# Mutating a nanobody against the ribosomal protein bL21, step by step

The target is the large ribosomal subunit protein bL21 from Bacteria, and the binder is a nanobody. Residues are numbered sequentially along each chain shown.

Target sequence: MFAIIELGAKQFKVSPDQVFVAEKTGNTVGSTVETKVLLLSDNNKVNIGSPALSGAKVTLKVLEDCKGEKIHGFKYKKRKNYKKSWGHRQQLQKLQVVSISG

Starting nanobody sequence: QVQLVESGGGSVQAGGSLRLSCAASGQTFSIDFMGWFRQAPGKEREGVAALDLDDDRTYYADSVKGRFTVSLDNAKNTVYLQMNSLKPEDTALYYCAAAVSTLLRRRVTNGELYWGQGTQVTVSA

Predicted starting complex, target first:
Amino acid sequence: MFAIIELGAKQFKVSPDQVFVAEKTGNTVGSTVETKVLLLSDNNKVNIGSPALSGAKVTLKVLEDCKGEKIHGFKYKKRKNYKKSWGHRQQLQKLQVVSISG
Amino acid sequence: QVQLVESGGGSVQAGGSLRLSCAASGQTFSIDFMGWFRQAPGKEREGVAALDLDDDRTYYADSVKGRFTVSLDNAKNTVYLQMNSLKPEDTALYYCAAAVSTLLRRRVTNGELYWGQGTQVTVSA
């Protein structure tokens, strides 16, 4: 059993209990997120590819916030009276598939 | 860096057949899933057929079962969709999608889908 879900601007293939990383969803750690389902495989009986299955949903749990790889910048152009090293990191979240229903 | 290129679309009369192809190319990768999706004007994108490369299972939407067949040519990294007994309702822009893993940077299985640009299928009554 698996589903194709839409999360933000991207799509993912997910299975029950799967853990994966995506861009921050705007939800806090510990909360759950329901997603639109583009395709749901209900094992070997029925493949369901519908317009956004009105009866299907995938529930994700936000496990933690995390960041991508650092991109270091070092700037002196506008003096701030001290040196500051900064990193730019993509804002991500670790998510777990809690349920797939349809 | 994965690129998917669809081909084989076109216009046919109802009852006709078409074969779509989706070639995958790019840097080193592992493909876990390949599938076909379609989007008709004014509608949301929907799944049509899929191949799960982890267990070799094929999947079909009810509306295409018995008419469409998905297959894979591993030597060419190409998935095919054979479409028989086409109906006007099958008219749509057909997209190939793949879920891939980068072999050089294994952290967490991501499952993110990559998409082709689509190929138009038009079925006239």

Everything here, structures and outcomes alike, is computed rather than measured: a model's judgment of the interface, not a laboratory assay, decides how each mutation is described.

1. Two CDR3 residues of the starting nanobody change together: Thr109 to Phe and Glu112 to Asn. Thr109 lies lightly against the target's Gln18, Val19 and Phe20, while Glu112 touches Lys10 and Phe12 and forms a salt bridge with Lys10. Can this loop take a large aromatic ring at one position and lose a charge at the other? The pair is predicted to be damaging, and the model finds no placement it trusts for either new residue. The bulk of Phe109 beside the target strand is a possible cause, but the two mutations cannot be separated. The starting design stays the best design so far.

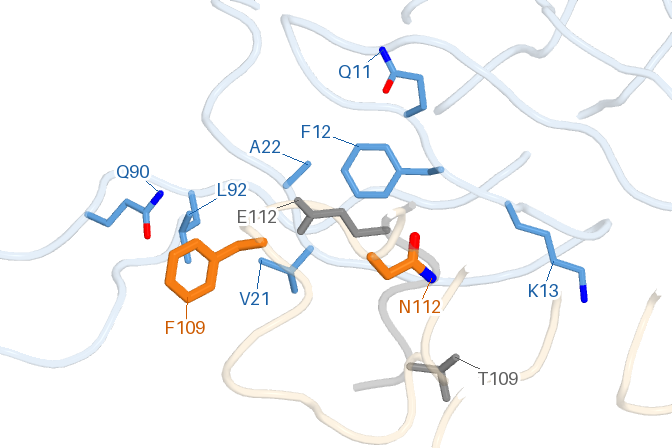
Thr109 to Phe and Glu112 to Asn laid onto the earlier design's pose, with old side chains gray, new ones orange, and the target's Gln11, Phe12, Lys13, Val21, Ala22, Gln90 and Leu92 blue. The close-ups each come from a single predicted structure, whose polar contacts are dashed; some don't hold up in repeat predictions, and the text doesn't count them.

2. Now Asp32 in CDR1 becomes Asn, Tyr59 in CDR2 becomes Ser, and Glu112 in CDR3 becomes Tyr. Asp32 only grazes the target's Lys13. Tyr59 lies against Phe2, Ser41 and Asn47, with a backbone hydrogen bond to Asn47, and Glu112 has its salt bridge with Lys10. What happens when two acids and an aromatic ring go at once? The trio is favored by the calculation. Asn32 gains contact with Lys13 and a backbone hydrogen bond to it, Ser59 hydrogen-bonds to Ser41, and Tyr112 still touches Lys10 and Phe12. Nearby, Val108 now meets Val19 and Phe20, and Thr109 pairs backbone to backbone with Val19. These added CDR3 contacts may explain the gain, though no single mutation can be credited. All three are carried forward.

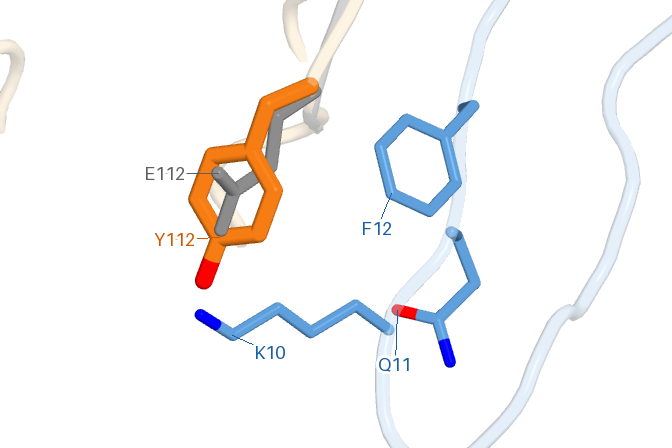
Glu112 to Tyr, with the target's Lys10, Gln11 and Phe12.

3. The next step combines Phe33 to Val in CDR1 with Leu104 to Ile and Gly111 to Tyr in CDR3. Phe33 rests on the target's Phe2, Ile4 and Lys13, Leu104 touches Val21, and Gly111 pairs backbone to backbone with Lys13. Would a smaller side chain at 33 and a much larger one at 111 suit the same surface? Predicted binding is far weaker, with no reliable placement for any of the three. Val33 may be too small to replace Phe33 against Phe2 and Ile4, but the other two mutations could also contribute. None is kept.

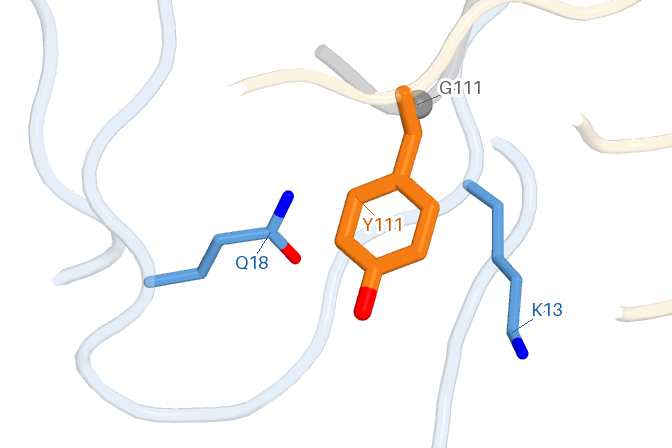
Gly111 to Tyr laid onto the earlier design's pose, with the target's Lys13 and Gln18.

4. Here Ala50 in CDR2 becomes Met, while in CDR3 Tyr112 becomes Asp and Leu113 becomes Thr. Ala50 touches the target's Leu39, and Tyr112 touches Lys10 and Phe12. Leu113 lies against Ile4, Gln11, Phe12 and Lys13, and its backbone pairs with that of Gln11. How much does the interface depend on these side chains? A great deal, it seems: the combination ranks far lower, and the model cannot place the new residues with confidence. Thr113 is smaller and more polar than Leu, which may cost contact with Ile4 and Phe12, but the step does not show which mutation matters most. The best design so far is unchanged.

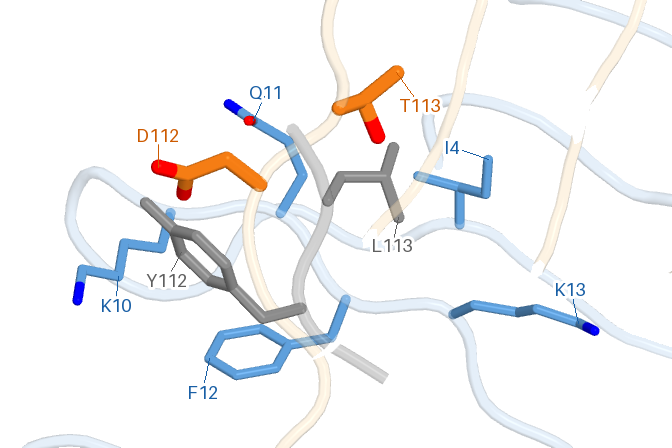
Leu113 to Thr and Tyr112 to Asp, with the target's Ile4, Lys10, Gln11, Phe12 and Lys13.

5. Two mutations come next: Asn32 to His in CDR1 and Arg57 to Thr in CDR2. Asn32 touches the target's Lys13 and makes a backbone hydrogen bond to it, and Arg57 only brushes Asn43 and Asn44. Is either residue easy to replace? Together, the changes are expected to make a much weaker binder. Neither new residue has a dependable modelled position, so the contacts do not explain the size of the drop. Asn32 and Arg57 remain.

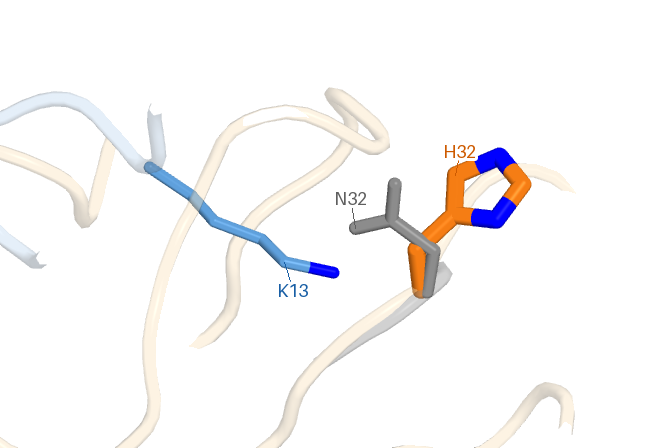
Asn32 to His laid onto the earlier design's pose, with the target's Lys13.

6. Ser59 in CDR2 becomes Lys, and Gly111 in CDR3 becomes Ser. Ser59 hydrogen-bonds to the target's Ser41, and Gly111 pairs with Lys13 through its backbone. What could a long, charged side chain find at 59 that a short one cannot? The pair ranks higher. Lys59 keeps the bond to Ser41, its side chain adds hydrogen bonds to the backbone of Asp42 and Lys45, and it touches Val46 and Ile48. Ser111 keeps the backbone pairing and also touches Lys13, although Asn32 loses its backbone bond there. The longer reach of Lys59 is a likely reason for the gain, but Ser111 arrived with it. Both mutations are carried forward.

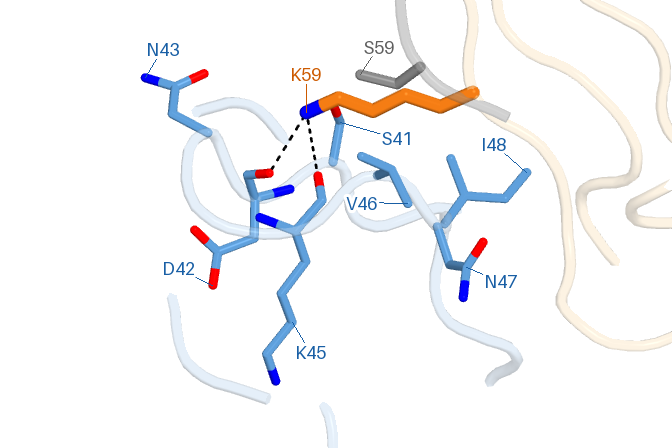
Ser59 to Lys, with the target's Ser41, Asp42, Asn43, Lys45, Val46, Asn47 and Ile48.

7. A single mutation follows, Tyr112 to Val in CDR3. Tyr112 lies against the target's Lys10 and Phe12. Does the site need that large ring? Apparently not, since Val112 is predicted to be advantageous. It touches only Phe12 and gives up Lys10, so contact alone does not account for the improvement. A compact, wholly nonpolar side chain may simply suit Phe12 better. With no other mutation present, the gain belongs to this one, and Val112 joins the best design so far.

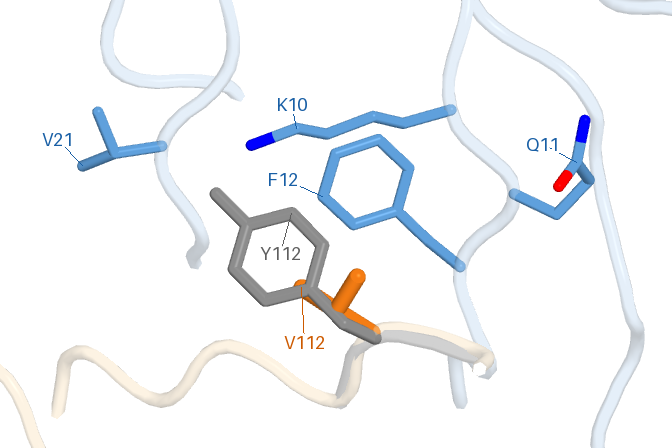
Tyr112 to Val, with the target's Lys10, Gln11, Phe12 and Val21.

8. Ser111 to Trp and Val112 to Asn change neighboring CDR3 residues. Ser111 touches the target's Lys13 and pairs with its backbone, while Val112 touches Phe12. Could a large ring and a polar side chain do the same work? Their own contacts survive, yet the design is disfavored by the calculation. Asn32 regains its contact and backbone bond with Lys13, and Asp52 forms a salt bridge there, but Thr109 loses its backbone bonds to Gln18 and Val19. The bulk of Trp111 may disturb the loop, though Asn112 could share the blame. Ser111 and Val112 stay.

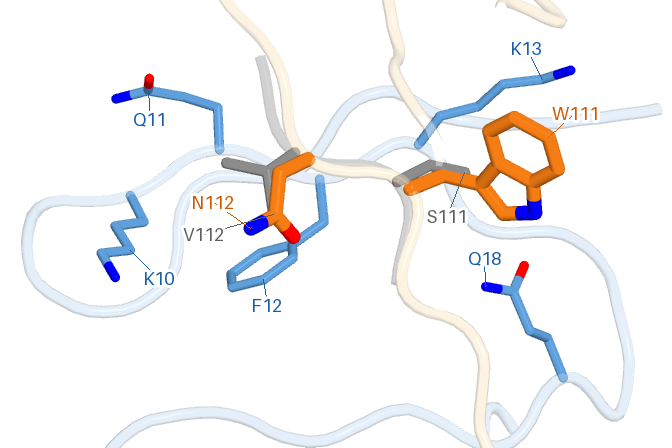
Ser111 to Trp and Val112 to Asn, with the target's Lys10, Gln11, Phe12, Lys13 and Gln18.

9. Phe33 in CDR1 becomes Met, with nothing else altered. Phe33 rests on the target's Phe2, Ile4 and Lys13. Is a nonpolar side chain enough here, or does the ring matter? Predicted binding is weaker. Met33 still touches Phe2 and Lys13 but loses Ile4, and the nanobody's Trp115 loses contact with Leu38. Flexible Met probably covers this patch less well than an aromatic ring. Phe33 is retained.

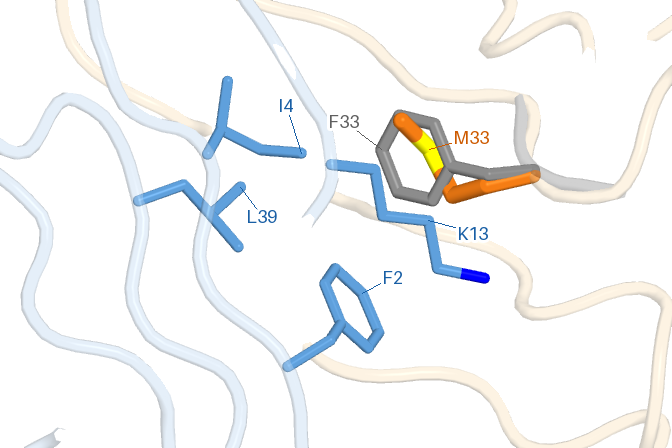
Phe33 to Met, with the target's Phe2, Ile4, Lys13 and Leu39.

10. Asp52 in CDR2 becomes Trp. The acid makes only slight contact with the target's Phe2 and Lys13, so might a large aromatic side chain use the space better? It does gain contact, touching Phe2 and Ser41, but the design ranks far lower. Lys59 loses its hydrogen bonds to Ser41 and to the backbone of Asp42, and Phe37 no longer touches Leu38. The likely reason is that Trp52 is too bulky to leave its neighbors undisturbed. Asp52 stays.

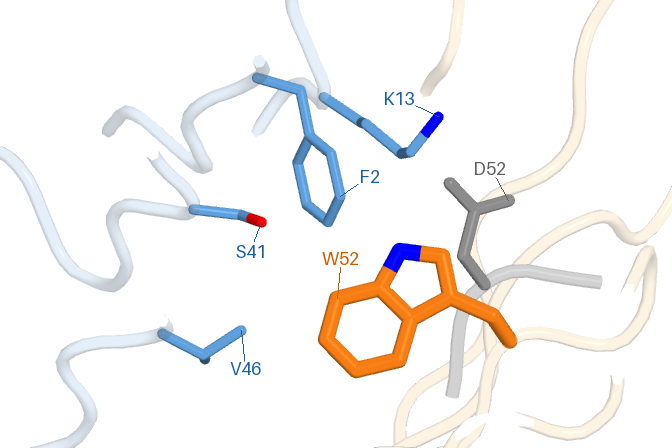
Asp52 to Trp, with the target's Phe2, Lys13, Ser41 and Val46.

11. Three mutations arrive together: Arg57 to Leu and Lys59 to Gln in CDR2, and Val108 to Met in CDR3. Arg57 barely reaches the target's Asn43. Lys59 hydrogen-bonds to Ser41 and to the backbone of Asp42 and touches Ile48, while Val108 lies against Val19 and Phe20. Can similar contacts be made without the two positive charges? The result is expected to be a weaker binder. Gln59 keeps Ser41 but shifts its other bond to the backbone of Asn43, and Met108 trades Phe20 for Val21 and Lys94. Asp52 and Asp54 even gain salt bridges with Lys13, so the contacts give no clear reason. The best design so far stands.

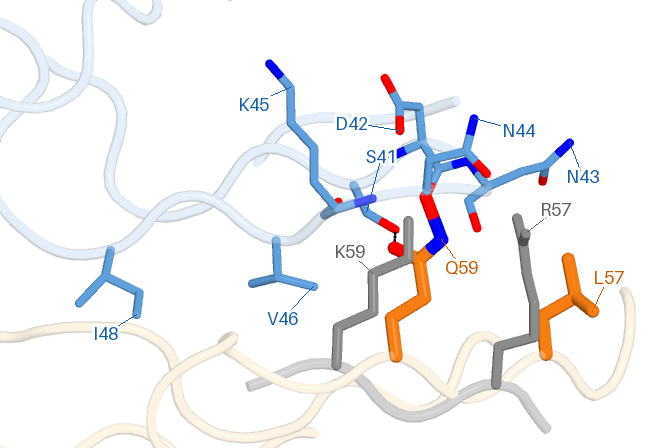
Lys59 to Gln and Arg57 to Leu, with the target's Ser41, Asp42, Asn43, Asn44, Lys45, Val46 and Ile48.

12. Asp55 in CDR2 becomes Gly, and in CDR3 Thr109 becomes Ile and Val112 becomes Glu. Asp55 has no steady contact with the target, Thr109 makes backbone bonds to Gln18 and Val19, and Val112 touches Phe12. Would restoring an acid near Lys10 pay off? The trio is predicted to be tolerated, with essentially no change. Ile109 keeps both backbone bonds, and Glu112 touches Phe12 and Lys10 and forms a salt bridge with Lys10. That extra charge pairing brings no net predicted gain in this company, perhaps because it only offsets the loss of nonpolar Val. The mutations are not carried forward.

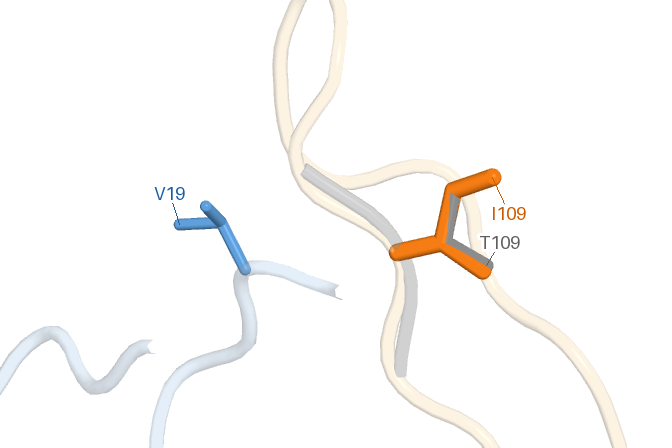
Thr109 to Ile, with the target's Val19.

13. Phe33 in CDR1 becomes Arg while Arg57 in CDR2 becomes Gln. Phe33 still covers the target's Phe2, Ile4 and Lys13, and Arg57 only grazes Asn43. How would a positive charge fare at 33? The pair is predicted to be severely damaging, and neither new residue is placed reliably. Arg33 would bring charge to nonpolar Phe2 and Ile4 and sit near the like charge of Lys13, a plausible cause, although Gln57 is also present. Both original residues remain.

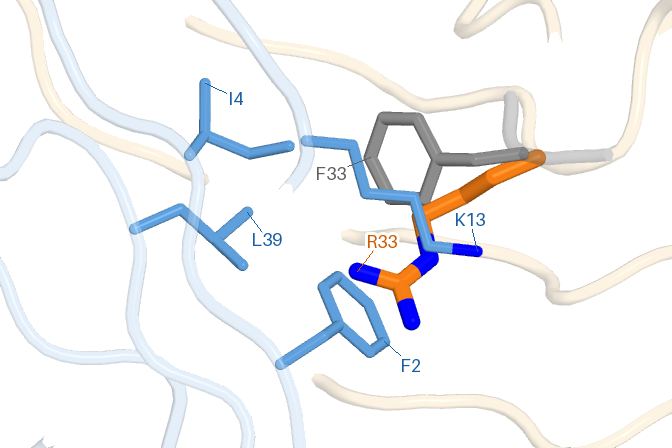
Phe33 to Arg laid onto the earlier design's pose, with the target's Phe2, Ile4, Lys13 and Leu39.

14. This step joins Phe33 to Gly in CDR1 with Asp54 to Leu and Lys59 to Asn in CDR2. Phe33 has its three contacts, Asp54 lightly touches the target's Lys13, and Lys59 bonds to Ser41 and the backbone of Asp42. What remains when a ring and a long side chain are both cut back? The design ranks lower. Gly33 barely meets Lys13, and Asn59 keeps Ser41 and Ile48 but not the bond to Asp42. Asn32 and Asp52 gain bonds to Lys13, evidently without making up the difference. Losing the side chain at 33 is a likely contributor, not a proven one. Nothing is adopted.

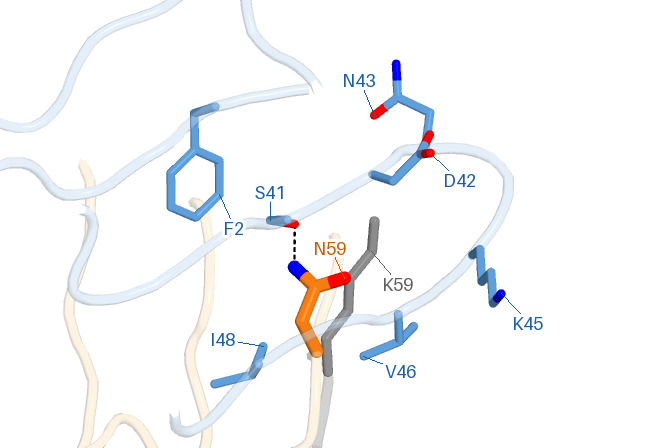
Lys59 to Asn, with the target's Phe2, Ser41, Asp42, Asn43, Lys45, Val46 and Ile48.

15. Asn32 to Ala and Phe33 to Tyr in CDR1 accompany Val112 to Ile in CDR3. Asn32 barely touches the target's Lys13, Phe33 covers Phe2, Ile4 and Lys13, and Val112 touches Phe12. All three replacements look modest, so is the effect modest too? No: predicted binding is much weaker. The new residues reach the same target residues as before, but the whole pose shifts, and Lys59 loses its bond to Ser41. The contacts do not show which mutation causes the shift. All three are set aside.

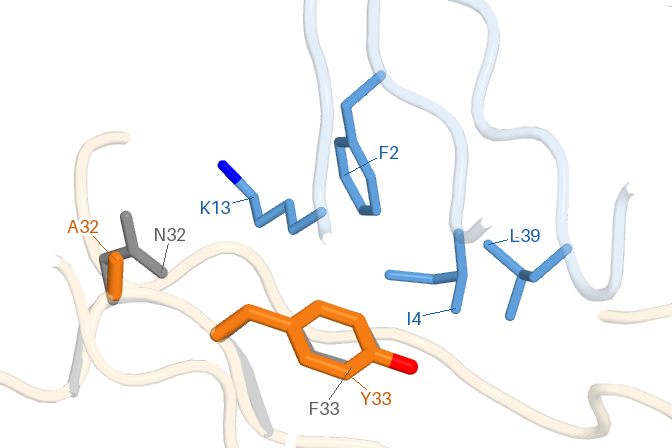
Phe33 to Tyr and Asn32 to Ala, with the target's Phe2, Ile4, Lys13 and Leu39.

16. Asp55 to Gly in CDR2 is now tried alone. Asp55 has no steady contact with the target. Does its charge matter anyway? The mutation is predicted to be neutral. Some contacts do rearrange: Asn32 and Asp54 gain bonds to Lys13, while Lys59 loses Ser41 and Trp115 loses Leu38. The lack of direct contact at 55 fits the flat result. Asp55 stays in the best design so far.

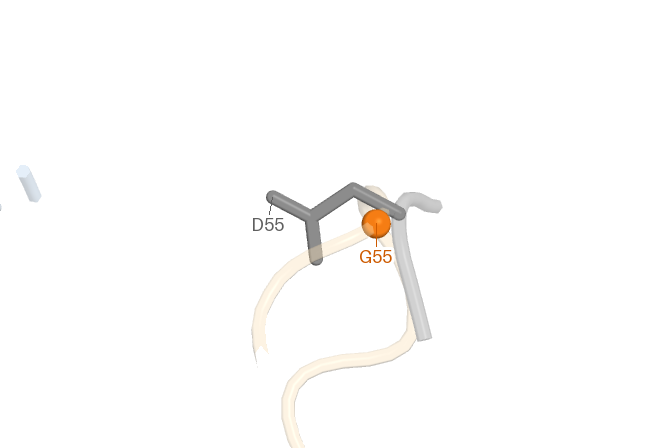
Asp55 to Gly, where no target residue is close enough to be drawn.

17. Phe33 in CDR1 becomes His, on its own. Phe33 lies on the target's Phe2, Ile4 and Lys13, and His is also aromatic. Is any ring good enough? The calculation strongly disfavors it, and no trustworthy placement emerges for His33. His is smaller and more polar than Phe, which probably suits Phe2 and Ile4 poorly. Phe33 is kept.

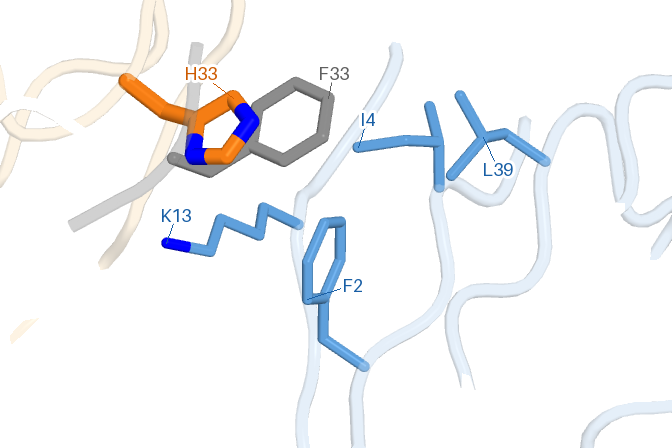
Phe33 to His, with the target's Phe2, Ile4, Lys13 and Leu39.

18. Two CDR2 acids change: Asp52 to Glu and Asp54 to Gly. Both make only slight contact, Asp52 with the target's Phe2 and Lys13, Asp54 with Lys13. Does this edge need both charges? Predicted binding is about the same. Glu52 touches Phe2, and Gly54 has no steady contact. Keeping an acid at 52 may help explain the tolerance, though the pair was tested only together. Neither mutation is adopted.

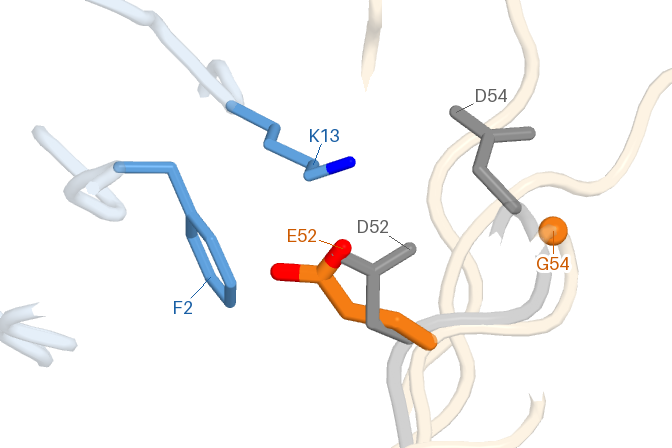
Asp52 to Glu and Asp54 to Gly, with the target's Phe2 and Lys13.

The overall best design is therefore the one reached at step 7. It differs from the start by Asp32 to Asn, Tyr59 to Lys, Gly111 to Ser and Glu112 to Val, and is predicted to be a far stronger binder than the starting nanobody.

Final nanobody sequence: QVQLVESGGGSVQAGGSLRLSCAASGQTFSINFMGWFRQAPGKEREGVAALDLDDDRTKYADSVKGRFTVSLDNAKNTVYLQMNSLKPEDTALYYCAAAVSTLLRRRVTNSVLYWGQGTQVTVSA

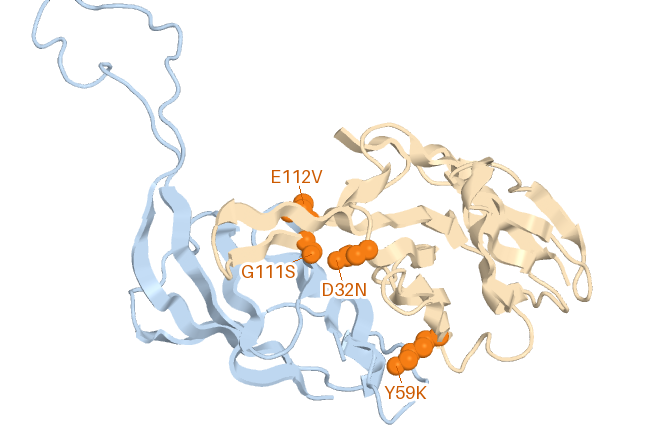
The whole final complex, with the target pale blue, the binder pale orange, and the side chains that differ from the start shown as orange spheres.

What does this target want from a binder? The predictions favor a nonpolar core, flanked by hydrogen bonds. The clearest position is 33, where Phe covers the target's Phe2, Ile4 and Lys13. Met and His are each worse alone, and Val, Arg, Gly and Tyr all appear in combinations that lose. The predictions favor keeping Phe there.

At 112, beside the target's Phe12, Val beats Tyr in a direct comparison. Glu is tolerated in a combination, while Asn, Asp and Ile occur only in losing ones, so their individual effects are unsettled. Next to it, Leu113 lies against Ile4, Gln11, Phe12 and Lys13; its one replacement, Thr, belongs to a losing group. A small residue seems to suit 111: Ser arrives in a winning pair, while Tyr and Trp come only in losing groups. Throughout this stretch, backbone pairing with the target's strands, including Thr109 with Val19, looks worth preserving.

At 59, a long, positively charged Lys can reach Ser41, the backbone of Asp42, and Ile48. Gln and Asn there accompany weaker predictions, but never alone. At 52, a small acid is a safer choice than Trp, which is clearly damaging by itself; Glu is tolerated alongside Gly54. Position 55 looks free to vary, at least to Gly.

The main things to avoid are polar or charged replacements for Phe33 and bulky additions that disturb neighboring contacts. More contacts do not guarantee a better prediction: Trp52 gains some and loses badly, while Val112 gives one up and wins.